# Side-chain substitutions in a minibinder against a DNA methyltransferase

The binder covers a surface of helices and adjoining loops on methylated-DNA--protein-cysteine methyltransferase from the Terrabacteria group. It is a helical minibinder of 91 residues. All structures and outcomes here are computed, and no binding has been measured.

Target sequence: MDNFFHRVYKIVAKIPKGKVATYGQIASILGHPKGARTVGWAMQSAPSHLNLPCHRVVNRLGEMAPEHIFGDKRYQQALLEIEGVTFKEDGCIDMKKHQWIMDDEEFL

Starting binder sequence: GSEEAEALAEKNAGLDDDEMMVLVMSRVADRLMKAGKEDSLEALLETFGEVLKELAFPEEAEFFEENKGNKDFVAMIARNHRKMVAVKRAQ

In the starting design, which serves as the first lead, side chains from four binder helices surround target Trp41. Nearby, target Arg37 forms two salt bridges and a hydrogen bond to the binder's backbone. Below, residues belong to the binder unless marked as the target's.

Candidate 1. The substitutions are Met21 to Leu, Phe57 to Leu, Glu60 to Gln and Asn70 to Leu. Met21 and Glu60 touch target Trp41, Glu60 also pairs with target Arg37, Phe57 grazes that arginine, and Asn70 meets target Phe5. With these changes, predicted affinity falls sharply. No reliable complex emerges. Losing the salt bridge may contribute, although no substitution is tested alone.

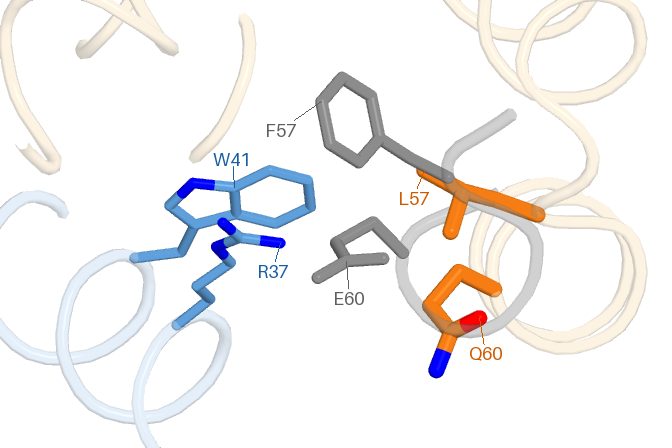
Glu60 to Gln and Phe57 to Leu, overlaid on the earlier pose near target Arg37 and Trp41, with old side chains gray, new ones orange and target residues blue. Dashes in these pictures mark polar contacts in a single prediction; the text follows the consensus of the predictions, so the two can differ.

Candidate 2. Leu52 to Met alters a helix 3 contact with target Trp41, and Asp72 to Glu a helix 5 contact with target Ser45 and Pro47. The binder bearing both is predicted to underperform the current lead. Met52 keeps its contact, but Glu72 loses target Pro47 and Phe48 loses target Trp41, suggesting that the longer side chains disturb the packing.

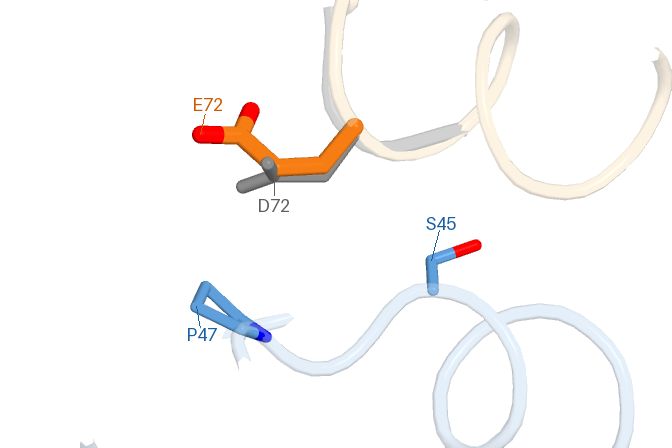
Asp72 to Glu beside target Ser45 and Pro47.

Candidate 3. Asn12 to Ala, Asp17 to Phe and Pro58 to Glu come together. Only Asp17, in helix 2, has a steady partner, forming a salt bridge with target Arg37. This binder is predicted to outbind the current lead and replaces it. Phe17 lies across target Arg37, Gly40, Trp41 and Gln44, and the Ala12 backbone hydrogen-bonds to the arginine. Phe57 settles against target Arg37 and Lys83 against target Phe70, while Glu58 makes no lasting contact. Broader packing plausibly outweighs the lost charge pair.

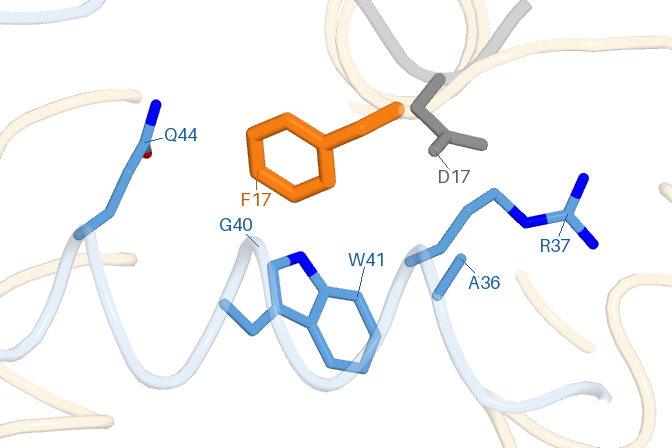
Asp17 to Phe beside target Arg37, Gly40, Trp41 and Gln44.

Candidate 4. Phe17 to Ala removes that ring, and Asp18 to Glu lengthens a residue hydrogen-bonded to target His68. The computed verdict is that the pair destabilizes binding. Glu18 adds target Pro66, but Ala17 no longer packs against target Trp41 or Gln44, despite a backbone hydrogen bond to the tryptophan. Asn80 and Lys83 also lose contacts. A methyl group probably cannot fill the ring's space.

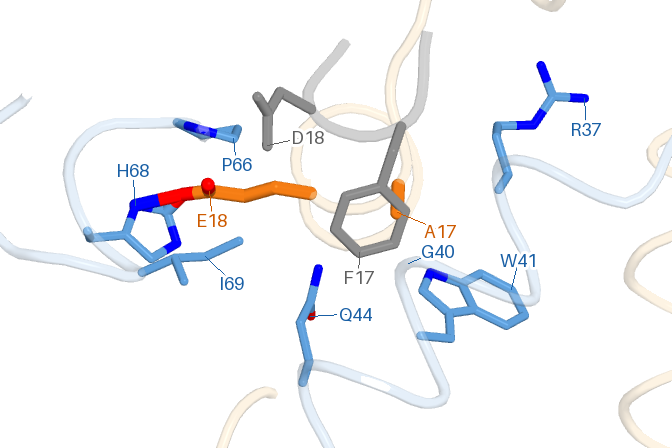
Phe17 to Ala and Asp18 to Glu near target Trp41, Gln44, Pro66 and His68.

Candidate 5. Ala13 to Leu enlarges a helix 1 residue that brushes target Arg37, and Met20 to Glu replaces one resting on target Arg37 and Trp41. Applied to the current lead, they are predicted to be highly detrimental. The binder has no dependable placement, possibly because burying a carboxylate beside the tryptophan is costly.

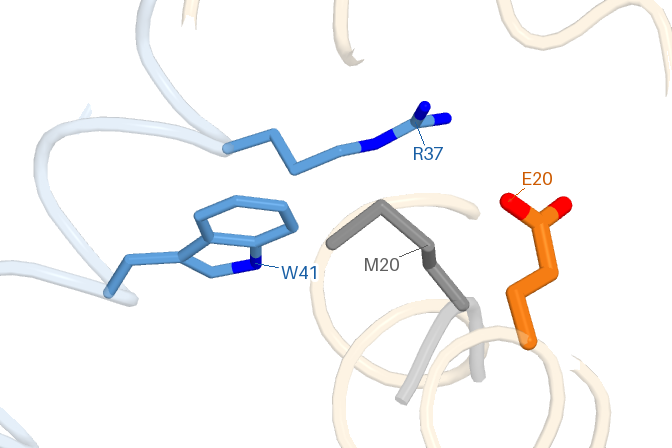
Met20 to Glu beside target Arg37 and Trp41.

Candidate 6. The substitutions are Phe17 to Met, Phe73 to Val and Lys83 to Glu. Both rings touch target Trp41, Phe73 also meets target Phe5, and Lys83 lies against target Phe70. The predicted binding outlook is strongly negative. The model finds no convincing complex, and removing two rings around the tryptophan is a plausible cause.

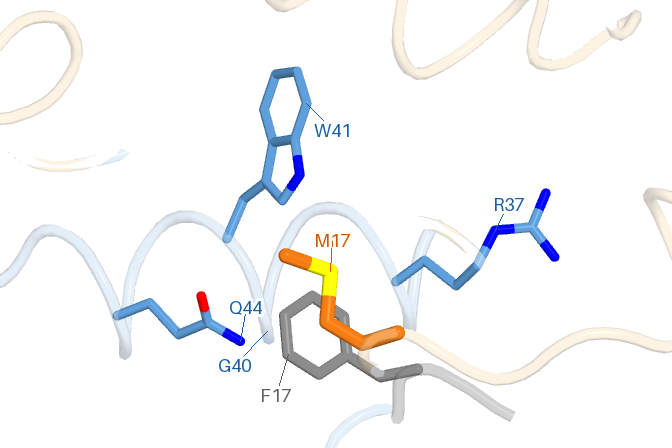
Phe17 to Met beside target Arg37, Gly40, Trp41 and Gln44.

Candidate 7. Ala12 to Gly alters a residue whose backbone bonds to target Arg37, and Phe73 to Leu alters the helix 5 contact with target Phe5 and Trp41. With both, modelled affinity drops steeply. The bound arrangement becomes uncertain. Glycine may loosen helix 1, and leucine may fit the aromatic patch less well.

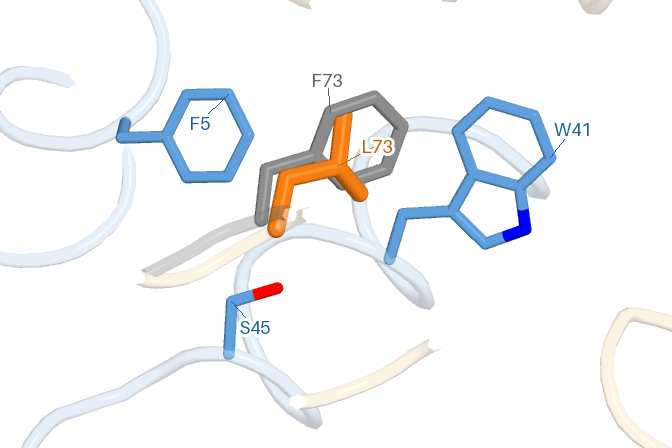
Phe73 to Leu beside target Phe5, Trp41 and Ser45.

Candidate 8. Leu15 to Asn, Leu52 to Trp and Glu59 to Gln are combined. The loop backbone at Leu15 bonds to target Arg37, Leu52 touches target Trp41, and Glu59 skims target Lys34. The binder bearing them is expected to perform far below the current lead. No clear binding mode remains, perhaps because a tryptophan crowds position 52.

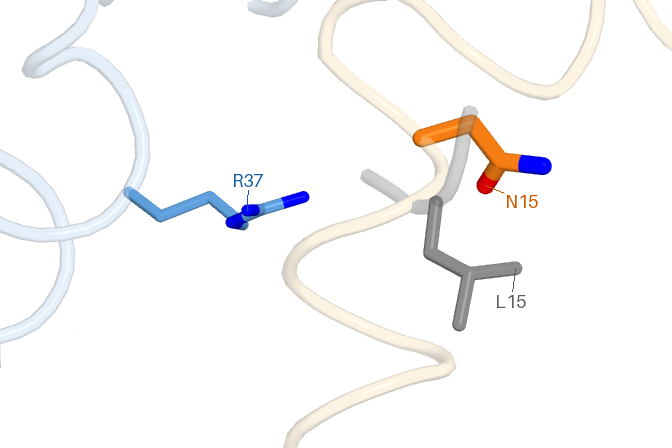
Leu15 to Asn, overlaid on the earlier pose near target Arg37.

Candidate 9. Val22 to Ile changes a helix 2 residue with no steady target contact, and Glu59 to Tyr changes the helix 4 residue skimming target Lys34. This binder is predicted to outbind the current lead, and both substitutions carry forward. Ile22 reaches target His68 and Phe70, although Lys83 loses the latter, and Tyr59 covers target Lys34, Gly35 and Thr38. Either new patch could explain the gain.

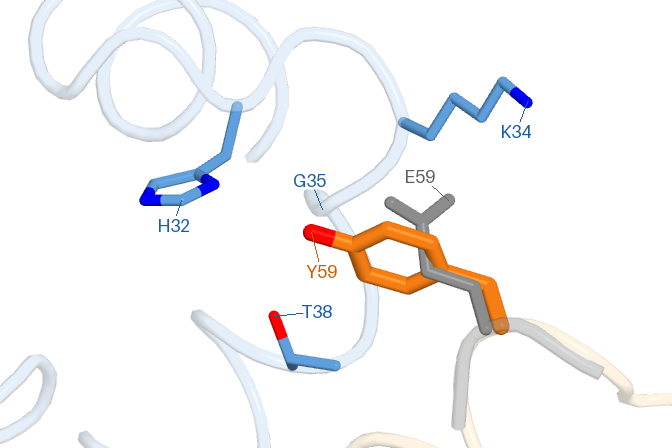
Glu59 to Tyr beside target Lys34, Gly35 and Thr38.

Candidate 10. Phe57 to Asn replaces a loop ring lying on target Arg37, and Phe73 to Asn replaces the ring against target Phe5 and Trp41. The computed verdict is severe destabilization of binding. No trustworthy complex results, probably because small polar amides cannot reproduce the aromatic packing.

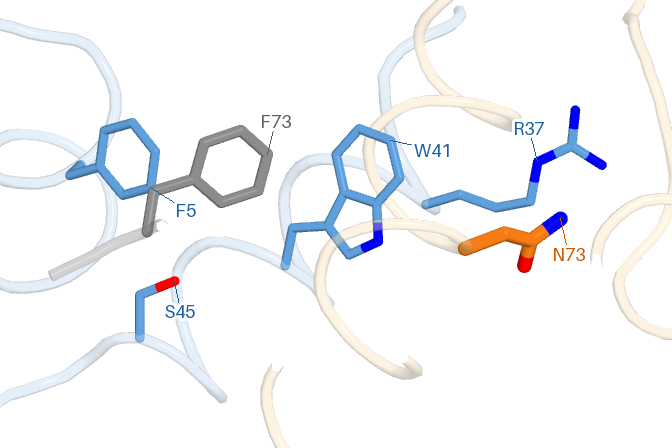
Phe73 to Asn, overlaid on the earlier pose near target Phe5 and Trp41.

Candidate 11. Asp18 to Leu alters a contact with target Pro66, and Phe63 to Lys replaces a helix 4 ring nestled among target Phe4, Phe5, Thr38 and Trp41. Applied together, they are predicted to harm binding greatly. The binder cannot be placed reliably, and a charge in that aromatic cluster seems the likelier cause.

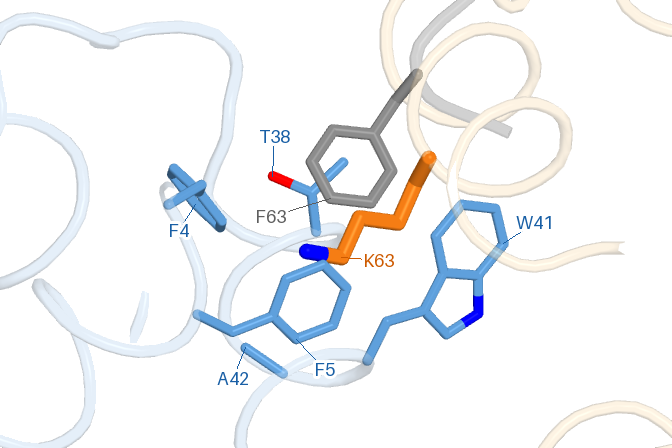
Phe63 to Lys, overlaid on the earlier pose near target Phe4, Phe5, Thr38 and Trp41.

Candidate 12. The substitutions are Ala13 to Leu, Met21 to Arg and Leu52 to Glu. Ala13 grazes target Arg37, Met21 touches target Trp41 and Phe70, and Leu52 also meets the tryptophan. The predicted outlook is very poor. No settled complex appears, consistent with a penalty for placing charges in nonpolar packing.

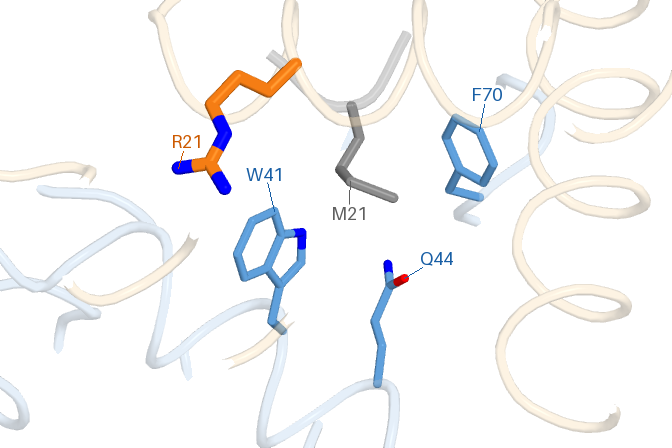
Met21 to Arg, overlaid on the earlier pose near target Trp41, Gln44 and Phe70.

Candidate 13. Ala12 to Asn, Phe17 to Val, Tyr59 to Glu and Asp72 to Asn alter residues whose partners include target Arg37, Trp41, Thr38 and Pro47, respectively. With all four, expected affinity falls sharply. The binder's position is unresolved. Shrinking Phe17 may matter, as suspected in candidate 4, but its share cannot be separated.

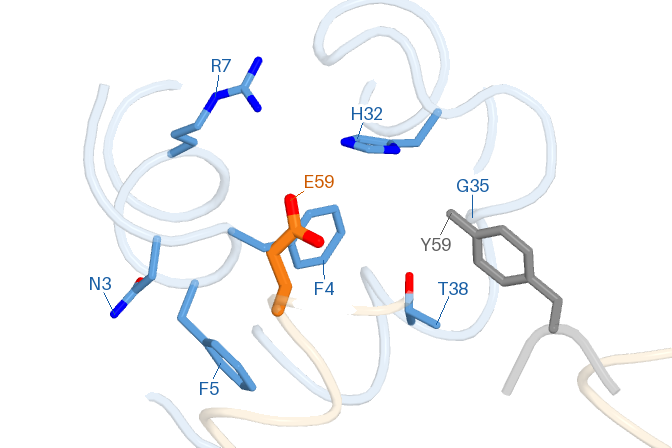
Tyr59 to Glu, overlaid on the earlier pose near target His32, Gly35 and Thr38.

Candidate 14. Ala12 to Leu, Asp18 to Glu, Tyr59 to Gln and Phe64 to Ile are combined. The first three original residues engage target Arg37, Pro66 and the Lys34 patch, respectively, and Phe64 grazes target Trp41. The binder bearing them is predicted to trail the current lead by a wide margin. Glu18 gains a hydrogen bond to target Tyr23, and Ile64 packs against target Trp41. However, Leu12 and Asn80 lose hydrogen bonds to target Arg37 and Gln44, and Gln59 scarcely reaches its patch. These losses may outweigh the gains.

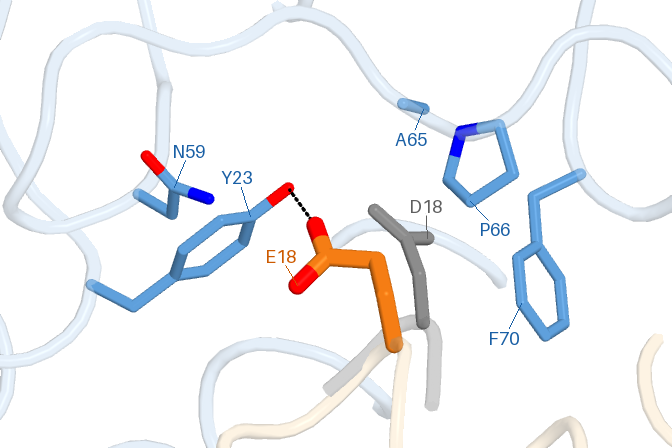
Asp18 to Glu beside target Tyr23, Pro66 and Phe70.

Candidate 15. The substitutions are Met25 to Ile, Phe63 to Ile and Asn70 to Phe. Met25 touches target Phe70, Phe63 occupies the aromatic cluster, and Asn70 meets target Phe5. This binder is predicted to fall far short of the current lead. It has no well-defined placement, hinting that hydrophobicity without the matching shape is insufficient.

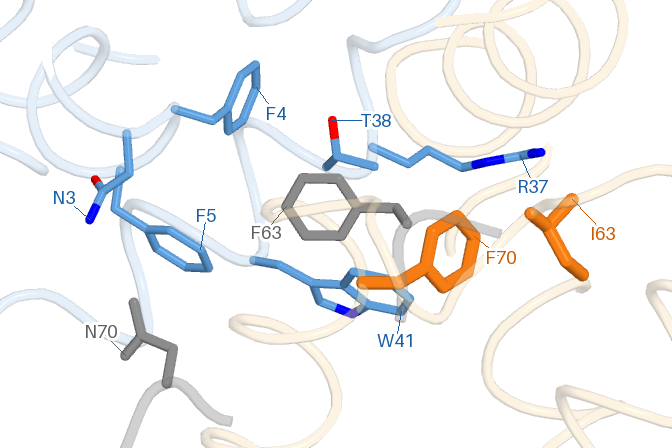
Phe63 to Ile and Asn70 to Phe, overlaid on the earlier pose near target Phe4, Phe5 and Trp41.

Candidate 16. Asp16 to Trp replaces a loop acid near the like-charged target Glu63, and Met76 to Leu alters a contact with target Trp41, Gln44 and Ser45. Applied to the current lead, the pair is predicted to be detrimental. Trp16 gains target Tyr23, Asn59, Ala65 and Pro66, and Ala13 and Phe17 add contacts. Yet Leu76 loses target Ser45, Phe48 and Leu52 leave target Trp41, and Phe57 leaves target Arg37. The new contacts apparently fail to offset the lost central packing.

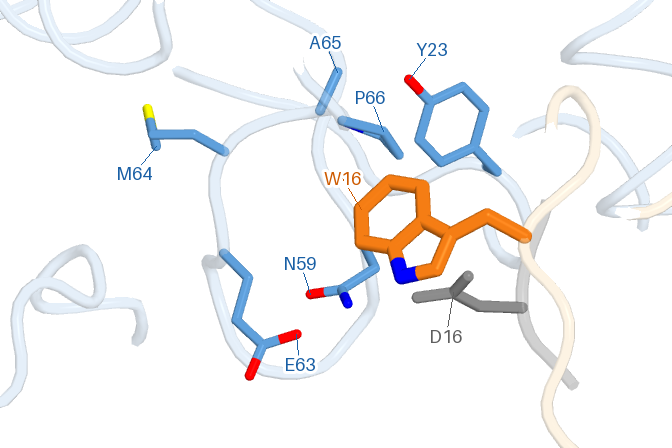
Asp16 to Trp beside target Tyr23, Asn59, Glu63 and Pro66.

Candidate 17. Asp18 to Tyr, Met20 to Phe, Tyr59 to Glu and Asp72 to Leu come together. Asp18 touches target Pro66, Met20 target Arg37 and Trp41, Tyr59 the target Lys34 patch, and Asp72 target Ser45 and Pro47. The predicted outlook is positive, and this candidate becomes the current lead. Tyr18 spreads over target Tyr23, Asn59, Met64, Ala65, Pro66 and Phe70 and hydrogen-bonds to the backbone of target Glu63. Phe20 keeps both partners, Leu72 keeps target Pro47, and Asp16 gains a hydrogen bond to target Asn59. Tyr18 plausibly compensates for the packing given up at position 59, though its effect is not isolated.

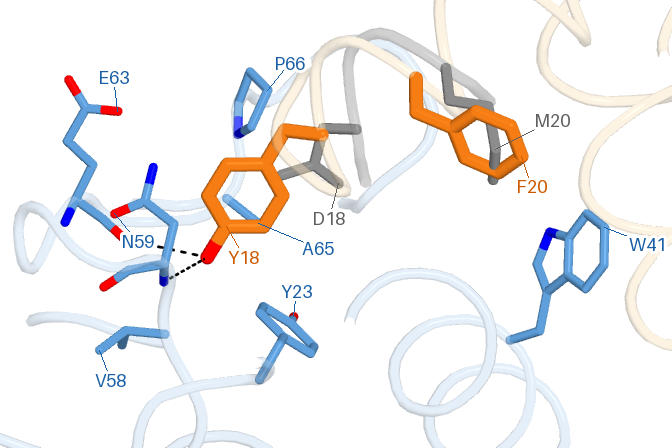
Asp18 to Tyr and Met20 to Phe near target Tyr23, Trp41, Asn59, Glu63 and Pro66.

Candidate 18. The substitutions are Ala13 to Glu, Phe20 to Met and Val87 to Leu. The Ala13 backbone now bonds to target Arg37, Phe20 rests on target Arg37 and Trp41, and Val87 touches target His68. With these changes, predicted affinity falls steeply. No reliable complex is found. The contacts do not explain why, since earlier leads accommodate Met20.

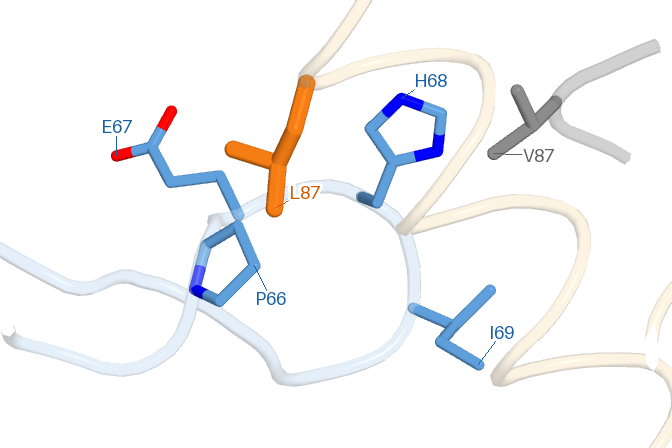
Val87 to Leu, overlaid on the earlier pose near target His68 and Ile69.

Candidate 17 is the best design overall, with a confidently modelled interface and predicted binding far better than at the start. It carries Asn12 to Ala, Asp17 to Phe, Asp18 to Tyr, Met20 to Phe, Val22 to Ile, Pro58 to Glu and Asp72 to Leu.

Final binder sequence: GSEEAEALAEKAAGLDFYEFMILVMSRVADRLMKAGKEDSLEALLETFGEVLKELAFEEEAEFFEENKGNKLFVAMIARNHRKMVAVKRAQ

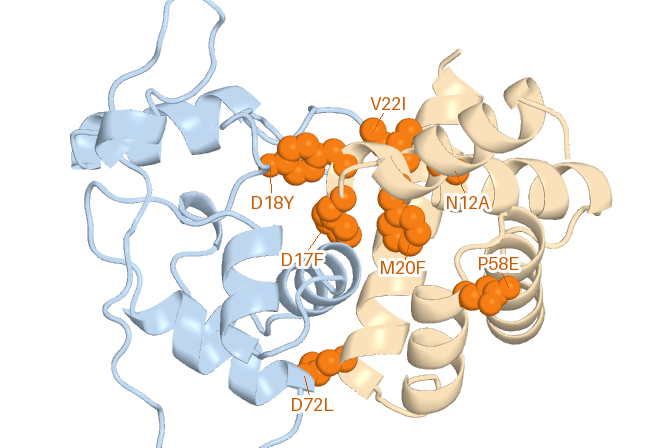
The whole final complex, with the target pale blue, the binder pale orange and side chains that differ from the start as orange spheres.

The predictions favor a closely fitted nonpolar shell around target Trp41, built from rings at binder positions 17, 20, 48, 63 and 73 together with Met21, Leu52 and Met76. Phe63 and Phe73 also cover target Phe5. For target Arg37, they favor an acid at position 60, a ring at 57, and backbone hydrogen bonds from Ala12, Ala13 and Leu15. The target loop from Asn59 to Phe70 appears to suit a tyrosine at 18 and an isoleucine at 22, while positions 59 and 72 each take both charged and uncharged residues among the leads.

The predictions disfavor shrinking the interface rings, adding charges around target Trp41, and gaining peripheral contacts at the expense of central ones. Because every candidate combines substitutions, each preference at a single position remains an inference.